Designing a minibinder against ferredoxin

The target is ferredoxin from Actinomycetes.

Target sequence: MTYVIAEPCIDVLDRACVEECPVDCIYEGGRALYIHPDECVDCGACEPVCPVEAIFYEDDLPERWSVFTDDNARFFAEPLPGAAAPLGSPGGAAKVGRLAVDTPLVAGHPRPTTLTGEGT

Starting binder sequence: SAERLRIYIAVSREFTPEFMSKASKKARELFKRVFRKVFRLLLSGRLTMESLEEVLRAEGDSPDMRAVREMFVEAIEEFFRRLEEWRRRQ

Folding the sequences together gives this model.
């Protein structure tokens, strides 16, 4: 089991959760943060500090955001845009730094209301 | 006890990434099991060098577990050293 960062993090990236993670398993992409599901130790320290309440224990993740369980994992298991190989499991986000790329799901997410205006 | 948790997280972040970047799959699994037990001891106020040793002993003495043991002993000793320093400044 793992904690999952869901849709509310997109284009916010507060990062308070990063400092609370005792194993440093929260990685920064371009528009969102991602929890490494195999490095996570299920301590829950990250969840209460998120100001937009984007972090959930996997079993508590709202159904509308269920895709983020696989999407957080995909950030590490599949090559990101511009990369020849998957990130894998570096063992800590500080060694990697900001990657400035996202999964296809996050990259395709509509911008905040001020950018989308009316429509879909 | 909020300061105790803050110090624990700081020490954990200094020791864990180097270990995890080099650890085998088995060592990572052992690390996670030990970490969960130690963290529960921390939160309940029952973490000591003796209770740490009890947790470590329960996981056996495989080569992967020796690596986990070495990291946890060093890290938790550092945790107590920093906690004592903080208390002296109060």
């Amino acid at each position: 089991m793992t904690y999952v960062i869901a849709e509310p993090c997109i284009d916010v990236l507060d990062r308070a959760c990063v400092e609370e993670c005792p194993v440093d398993c929260i990685y920064e992409g371009g528009r969102a943060l991602y929890i490494h599901p195999d490095e996570c130790v299920d301590c829950g320290a990250c969840e209460p500090v998120c100001p937009v309440e984007a972090i959930f224990y996997e079993d508590d993740l709202p159904e509308r955001w269920s895709v983020f369980t696989d999407d957080n994992a995909r950030f590490f298991a599949e090559p990101l845009p511009g990369a020849a190989a998957p990130l894998g499991s570096p063992g800590g986000a500080a060694k990697v730094g900001r990657l400035a790329v996202d999964t296809p799901l996050v990259a395709g997410h509509p911008r905040p209301t001020t950018l989308t205006g009316e429509g879909t | 006890s909020a300061e105790r948790l803050r110090i624990y997280i700081a020490v954990s972040r200094e020791f864990t990434p180097e270990f995890m970047s080099k650890a085998s799959k088995k060592a990572r699994e052992l690390f996670k099991r030990v970490f969960r037990k130690v963290f529960r001891l921390l939160l309940s106020g029952r973490l000591t060098m003796e209770s740490l040793e009890e947790v470590l002993r329960a996981e056996g003495d495989s080569p992967d577990m020796r690596a986990v043991r070495e990291m946890f002993v060093e890290a938790i000793e550092e945790f107590f050293r920093r906690l004592e320093e903080w208390r002296r400044r109060q």

Every structure and binding effect described here is predicted by computation, not measured in a laboratory.

1. Does T16R+P17D+E18P+F35L strengthen the binder's hold on the target? Prediction: no, binding gets far weaker, and no reliable bound pose emerges. In the parent sequence, binder Pro17 and Glu18 engage target Lys95, while Phe35 covers target Pro22, Val23 and Val41. A new proline may disturb the first helix and leucine may underfill that nonpolar patch, but the effects cannot be separated.

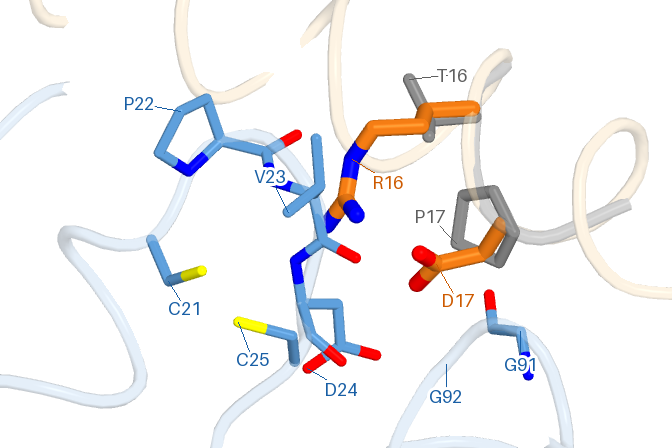
T16R and P17D, laid onto the parent's pose near target Pro22, Val23 and Gly91, with old side chains gray, new ones orange and target residues blue. In every panel, a dashed line is a polar contact in that particular model; some don't hold up in repeat predictions, and the text doesn't count them.

2. What does S21P do to the interaction? Prediction: it loosens it. Binder Ser21 hydrogen-bonds to target Lys95, whereas proline only grazes Lys95 and Pro90. The binder's Glu18 salt bridge and some Met20 and Phe31 packing also disappear, suggesting that proline unsettles the surrounding helix.

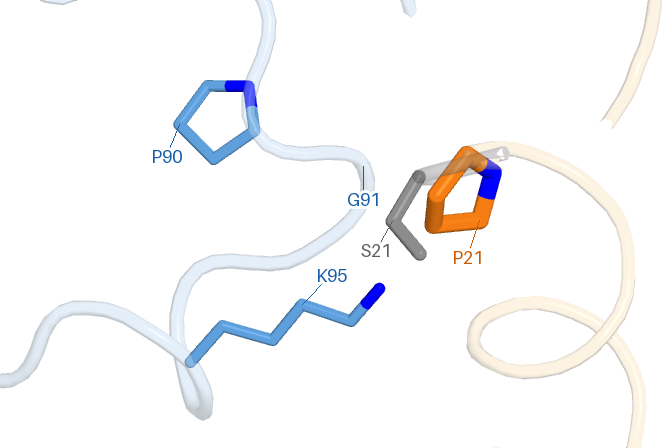
S21P beside target Pro90, Gly91 and Lys95.

3. Does binding rise after S12G+R13Y+R36Q+F39Y? Prediction: no, it falls sharply, leaving no credible pose. In the parent, binder Ser12 and Arg13 hydrogen-bond to the target's backbone, Arg13 and Arg36 pair with target Asp24 and Asp42, and Phe39 rests on target Cys43. Removing positive charges opposite an acidic surface is a plausible cause.

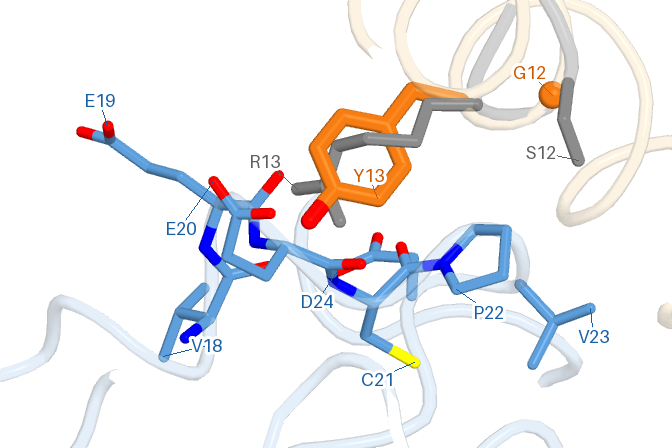
R13Y and S12G, laid onto the parent's pose near target Val18, Cys21, Pro22 and Asp24.

4. Does M20W+R36K weaken or strengthen binding? Prediction: it strengthens it greatly. Binder Trp20 keeps methionine's contacts with target Glu39 and Gly91, reaches Asp38 and hydrogen-bonds to Ser89, as suits a broad ring bearing an NH. On the second helix, Lys36 retains the salt bridge to target Asp42 and adds packing against it and Val41. Either may drive the gain, which comes despite binder Glu18 and Arg28 losing polar contacts. This mutant becomes the parent sequence.

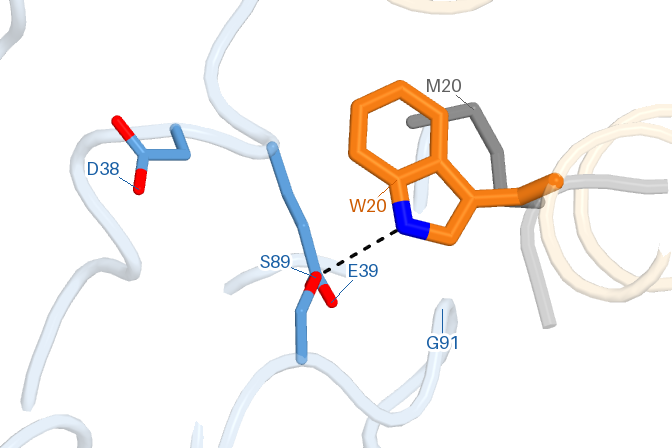
M20W among target Asp38, Glu39, Ser89 and Gly91.

5. Will the target be bound less tightly after I9V+K32R+F35Y+K36R? Prediction: yes, much less tightly. The shorter binder Val9 loses target Glu20. Arg32 gains a bond to the target's Pro37 backbone, but both it and Arg36 lose Val41. Tyr35 keeps phenylalanine's partners. Thinner packing may explain the decline, though these changes look modest for its size.

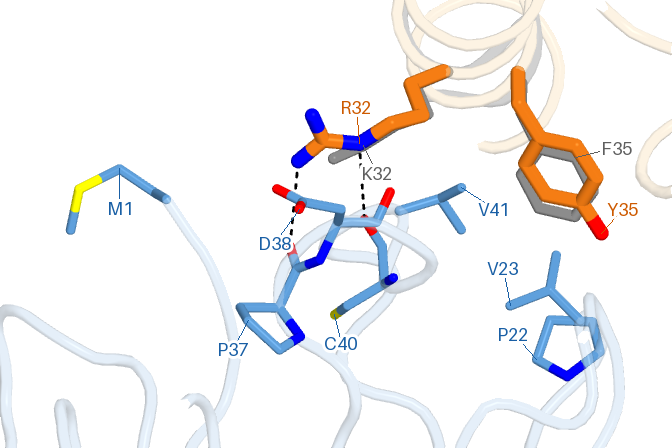
K32R and F35Y near target Pro22, Val23, Pro37, Asp38, Cys40 and Val41.

6. Does I9N+R13Q+R28H+F39W do anything to binding at all? Prediction: yes, it weakens it severely, and the pose becomes uncertain. Polar asparagine replaces the binder isoleucine lying against target Glu20 and Pro22, and Gln13 has no charge to offer target Asp24. Both are possible causes, as is extra bulk beside target Cys43; binder Arg28 had little contact to lose.

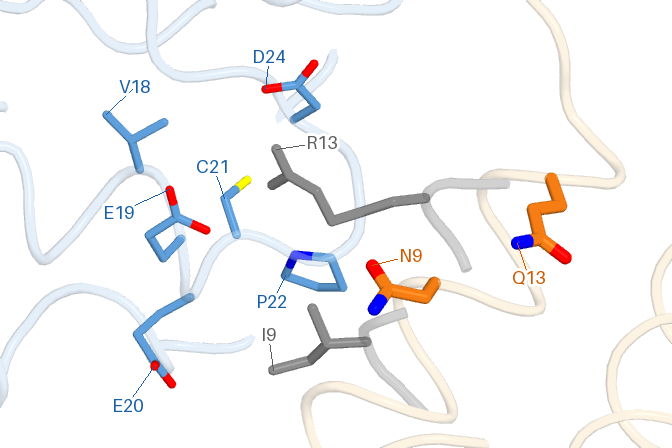
R13Q and I9N, laid onto the parent's pose near target Glu20, Pro22 and Asp24.

7. Does I9F+P17R+R28K+K36R strengthen the binder's grip? Prediction: no, binding gets far weaker, with no dependable pose. Phenylalanine at binder position 9 might crowd target Pro22, and Arg17 might repel target Lys95. The other mutations conserve charge, but none is tested alone.

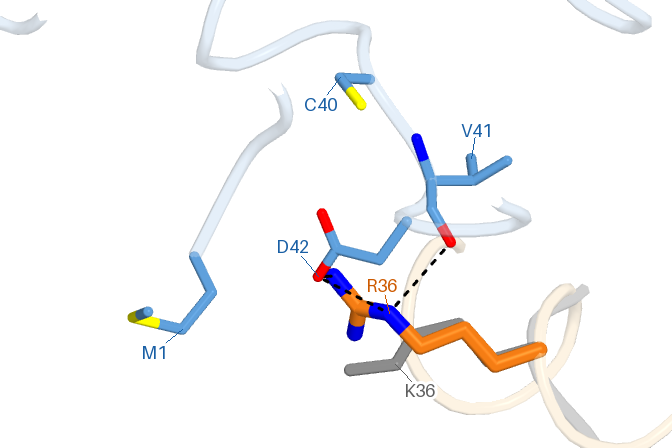
K36R near target Cys40, Val41 and Asp42.

8. What does L5Y do to the interaction? Prediction: it loosens it greatly. Binder Leu5 has no stable partner, while Tyr5 meets target Gly91 in a shifted pose. Binder Ile9 loses target Glu20, and Arg13 loses Pro22 and its Asp24 salt bridge. In this parent, the new contact apparently costs more valuable ones.

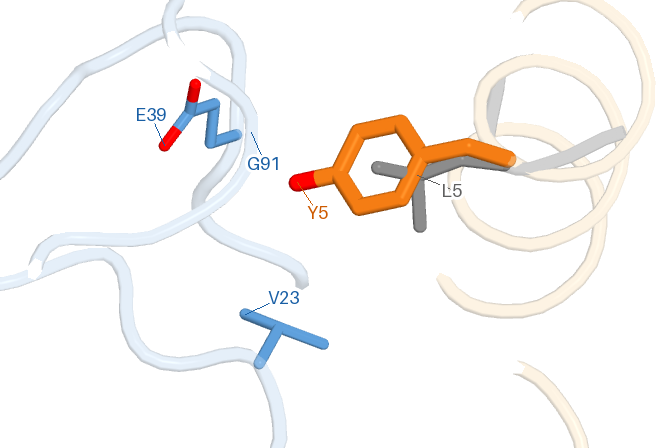
L5Y near target Val23, Glu39 and Gly91, with the old binder laid onto the new pose.

9. Does binding rise after P17E+W20Y+R28E+F39W? Prediction: no, it falls steeply. Binder Tyr20 bonds to the target's Glu39 backbone but loses Asp38 and Ser89. Glu17 stays peripheral, Glu28 makes no lasting contact, and Trp39 adds target Pro22 and Ala45. The smaller ring at position 20 and added negative charge facing an acidic target may outweigh that extra packing.

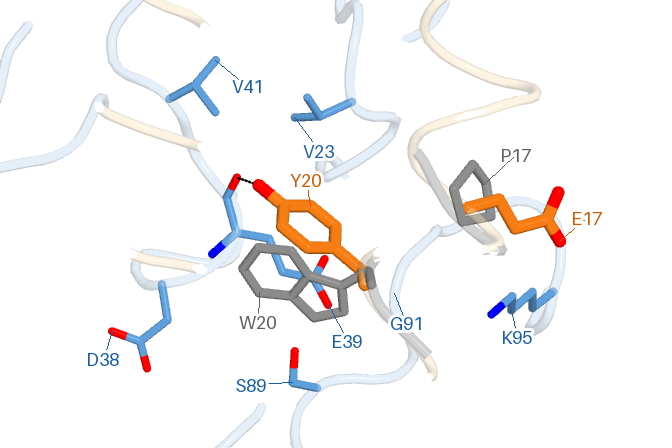
W20Y and P17E near target Asp38, Glu39, Ser89, Gly91 and Lys95.

10. Does P17G weaken or strengthen binding? Prediction: it strengthens it. Binder Pro17 now only skims target Gly91 and Lys95, whereas Gly17 hydrogen-bonds to Lys95 through its backbone. Removing the rigid ring probably lets the main chain settle, although binder Arg13 loses its packing against target Pro22. The mutation is carried forward.

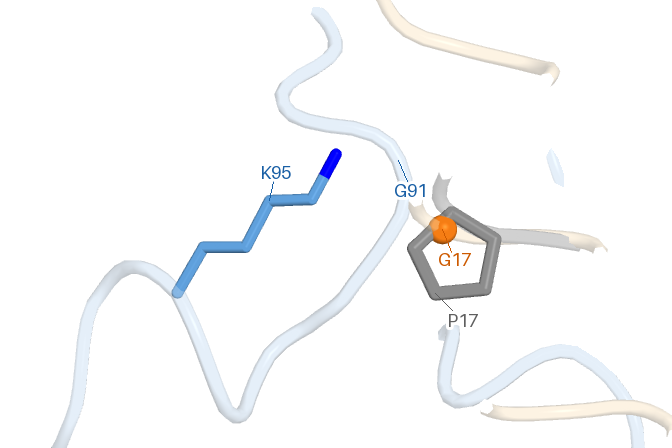
P17G beside target Gly91 and Lys95.

11. Will the target be bound less tightly after R13E+G17S+F31L+K36M? Prediction: yes, far less tightly, with no trustworthy pose. Binder Glu13 puts a negative charge where arginine paired with target Asp24, and Met36 cannot form a salt bridge with target Asp42. Charge is the likeliest explanation, though the binder's contacts with target Lys95 and Val23 may also suffer.

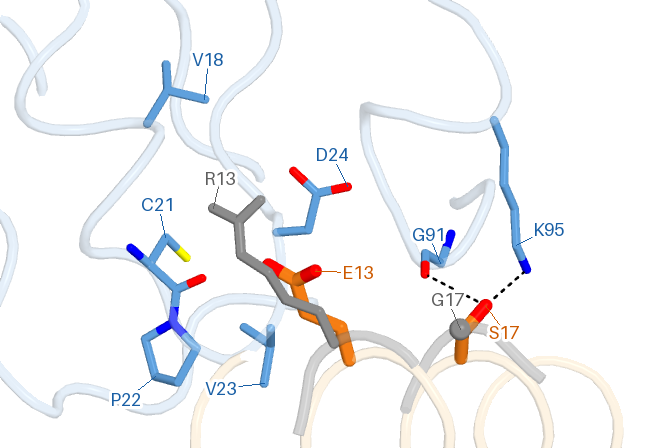
R13E and G17S near target Val18, Cys21, Asp24 and Lys95.

12. Does T16Y+S21Y affect binding at all? Prediction: yes, it weakens it. Binder Tyr16 keeps threonine's contact with target Val23 and adds Gly91, while Tyr21, like serine, only brushes target Lys95. These contacts do not explain the loss.

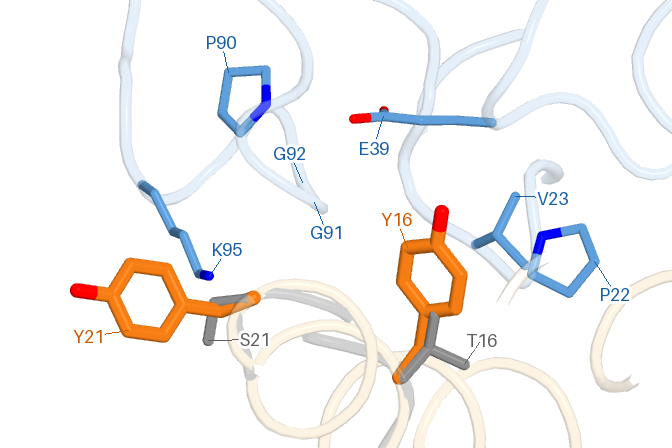
T16Y and S21Y near target Val23, Gly91 and Lys95.

13. Does R6I strengthen the binder's hold? Prediction: no, binding stays roughly where it was. Neither side chain at binder position 6 touches the target consistently in this pose, which fits a neutral result. The parent keeps Arg6.

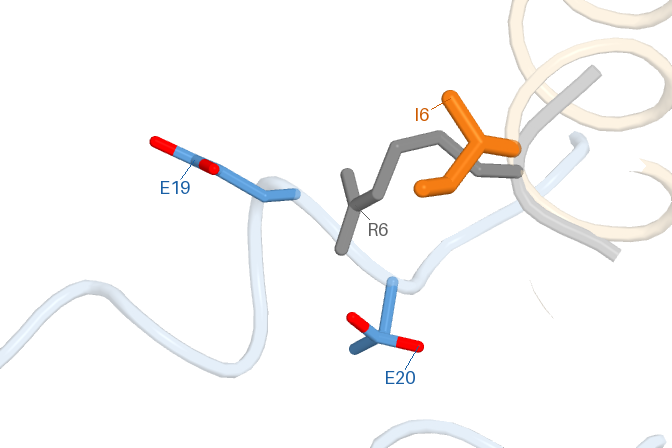
R6I near target Glu19 and Glu20.

14. What does R13T+W20Y do to the interaction? Prediction: it loosens it drastically, and no convincing pose remains. Threonine lacks the reach and charge with which binder Arg13 engages target Val18, Cys21 and Asp24. Tyr20 again replaces the ring that spans target Asp38 to Ser89, so both contact regions are probably compromised.

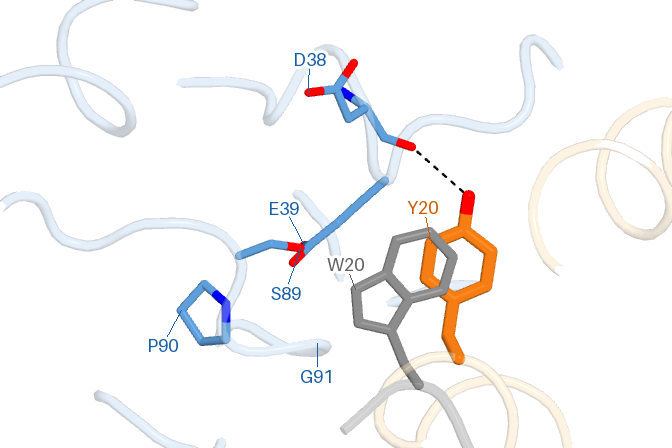
W20Y near target Asp38, Glu39, Ser89 and Gly91.

15. Does binding rise after L5R+V38I? Prediction: no, it stays about flat. Binder Arg5 turns a glancing contact with target Glu20 into a salt bridge, while binder position 38 remains off the interface. An exposed ion pair may gain little over contact with water. Neither mutation is kept.

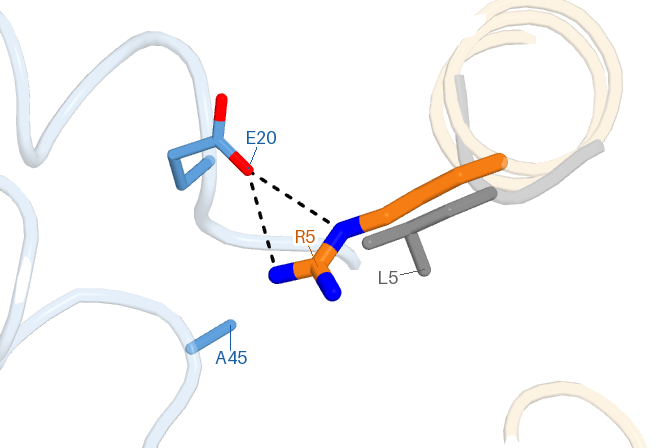
L5R near target Glu20 and Ala45.

16. Does R13I weaken or strengthen binding? Prediction: it weakens it. Binder Ile13 still leans against target Asp24, but the salt bridge and the hydrogen bonds to the target's Val18 and Cys21 backbone are gone. This single mutation suggests that arginine's charged, hydrogen-bonding tip matters beyond simple packing.

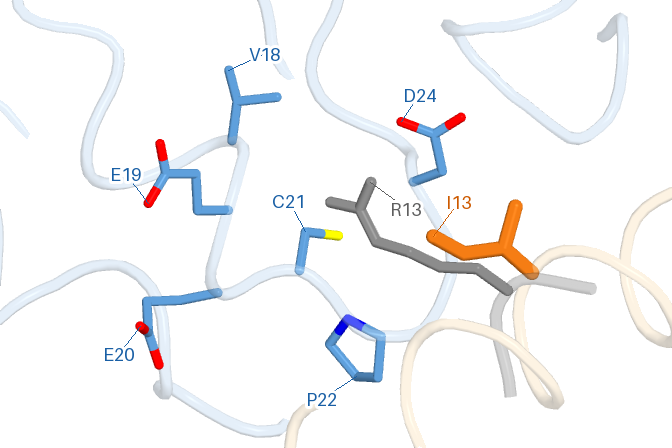
R13I among target Val18, Cys21 and Asp24.

17. Will the target be bound less tightly after L5Y+G17S+K36R+L43M? Prediction: no, more tightly. Binder Tyr5 hydrogen-bonds to the target's Glu20 backbone, and neighbouring Arg6 gains a bond to the Glu19 backbone. Ser17 keeps the main-chain bond to target Lys95 and adds one through its hydroxyl. Arg36 holds target Asp42 but gives up Val41, and Met43 makes no regular contact. The added hydrogen bonds may explain the gain. L5Y was harmful in an earlier parent, so its effect seems to depend on context. All these mutations are carried forward.

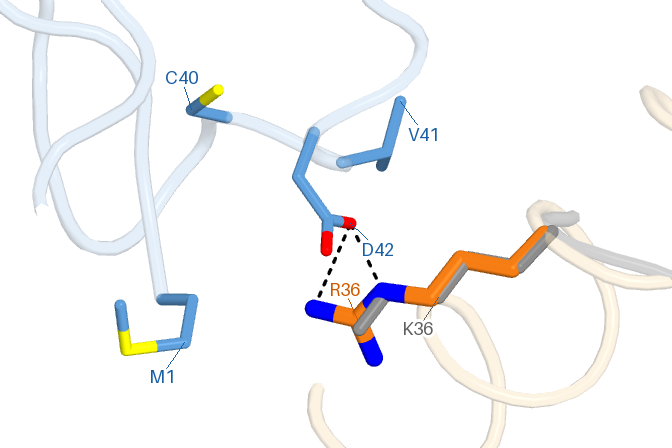
K36R beside target Cys40, Val41 and Asp42.

18. Does Y5R+R13Q+E70R+M71F do anything to binding? Prediction: yes, it weakens it. Binder Arg5 trades the backbone bond for a salt bridge with target Glu20. Gln13 bonds to the target's Cys21 and Pro22 backbone but loses Val18 and the Asp24 salt bridge, a likely contributor. Binder Arg6 also loses target Glu19, and Lys32 its packing against Asp38. The mutations in the fourth helix make no sustained contact.

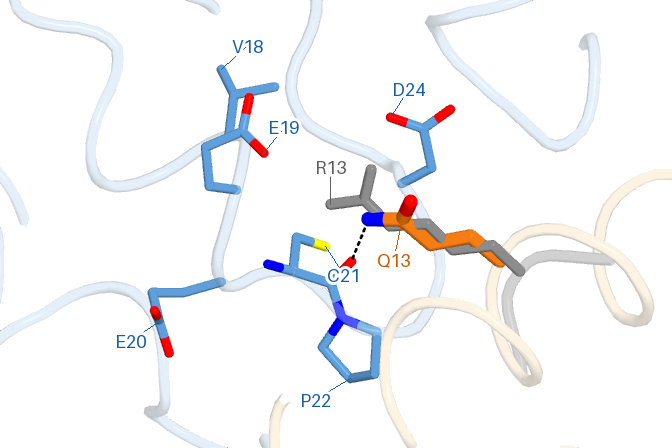
R13Q among target Val18, Cys21, Pro22 and Asp24.

The best design is mutant 17, which differs from the start by L5Y+P17S+M20W+L43M and is predicted to bind far more strongly, with a confidently modelled interface.

Final binder sequence: SAERYRIYIAVSREFTSEFWSKASKKARELFKRVFRKVFRLLMSGRLTMESLEEVLRAEGDSPDMRAVREMFVEAIEEFFRRLEEWRRRQ

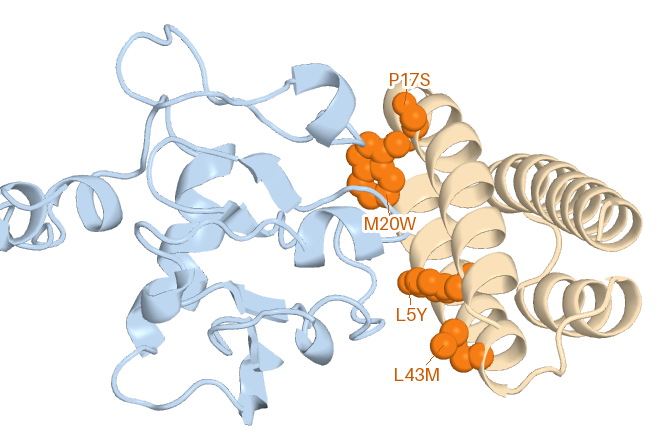
The final complex, with the target pale blue, the binder pale orange and side chains that differ from the start as orange spheres.

What does this target want from a binder? The predictions favor positive side chains opposite its acids: arginine at binder position 13, facing target Asp24 and the nearby backbone, and lysine or arginine at 36, facing Asp42. Binder Lys32 bonds to the target's Asp38 and Cys40 backbone. Between these sites, the models retain binder Ile9, Thr16, Phe31, Phe35 and Phe39 over the largely nonpolar patch of target Pro22, Val23, Val41 and Cys43, though none was mutated alone.

The predictions also favor tryptophan at binder position 20, spanning target Asp38, Glu39, Ser89 and Gly91, and glycine or serine at 17, beside target Lys95. Binder Tyr5, Arg6 and Ser12 supply further hydrogen bonds to the target's backbone, with tyrosine's value depending on the pose. They argue against replacing binder Arg13, putting proline at 21, or accepting a new contact that displaces established ones. Mutants with tyrosine at 20 or a charge at 17 also fare poorly in the models, though always alongside other mutations.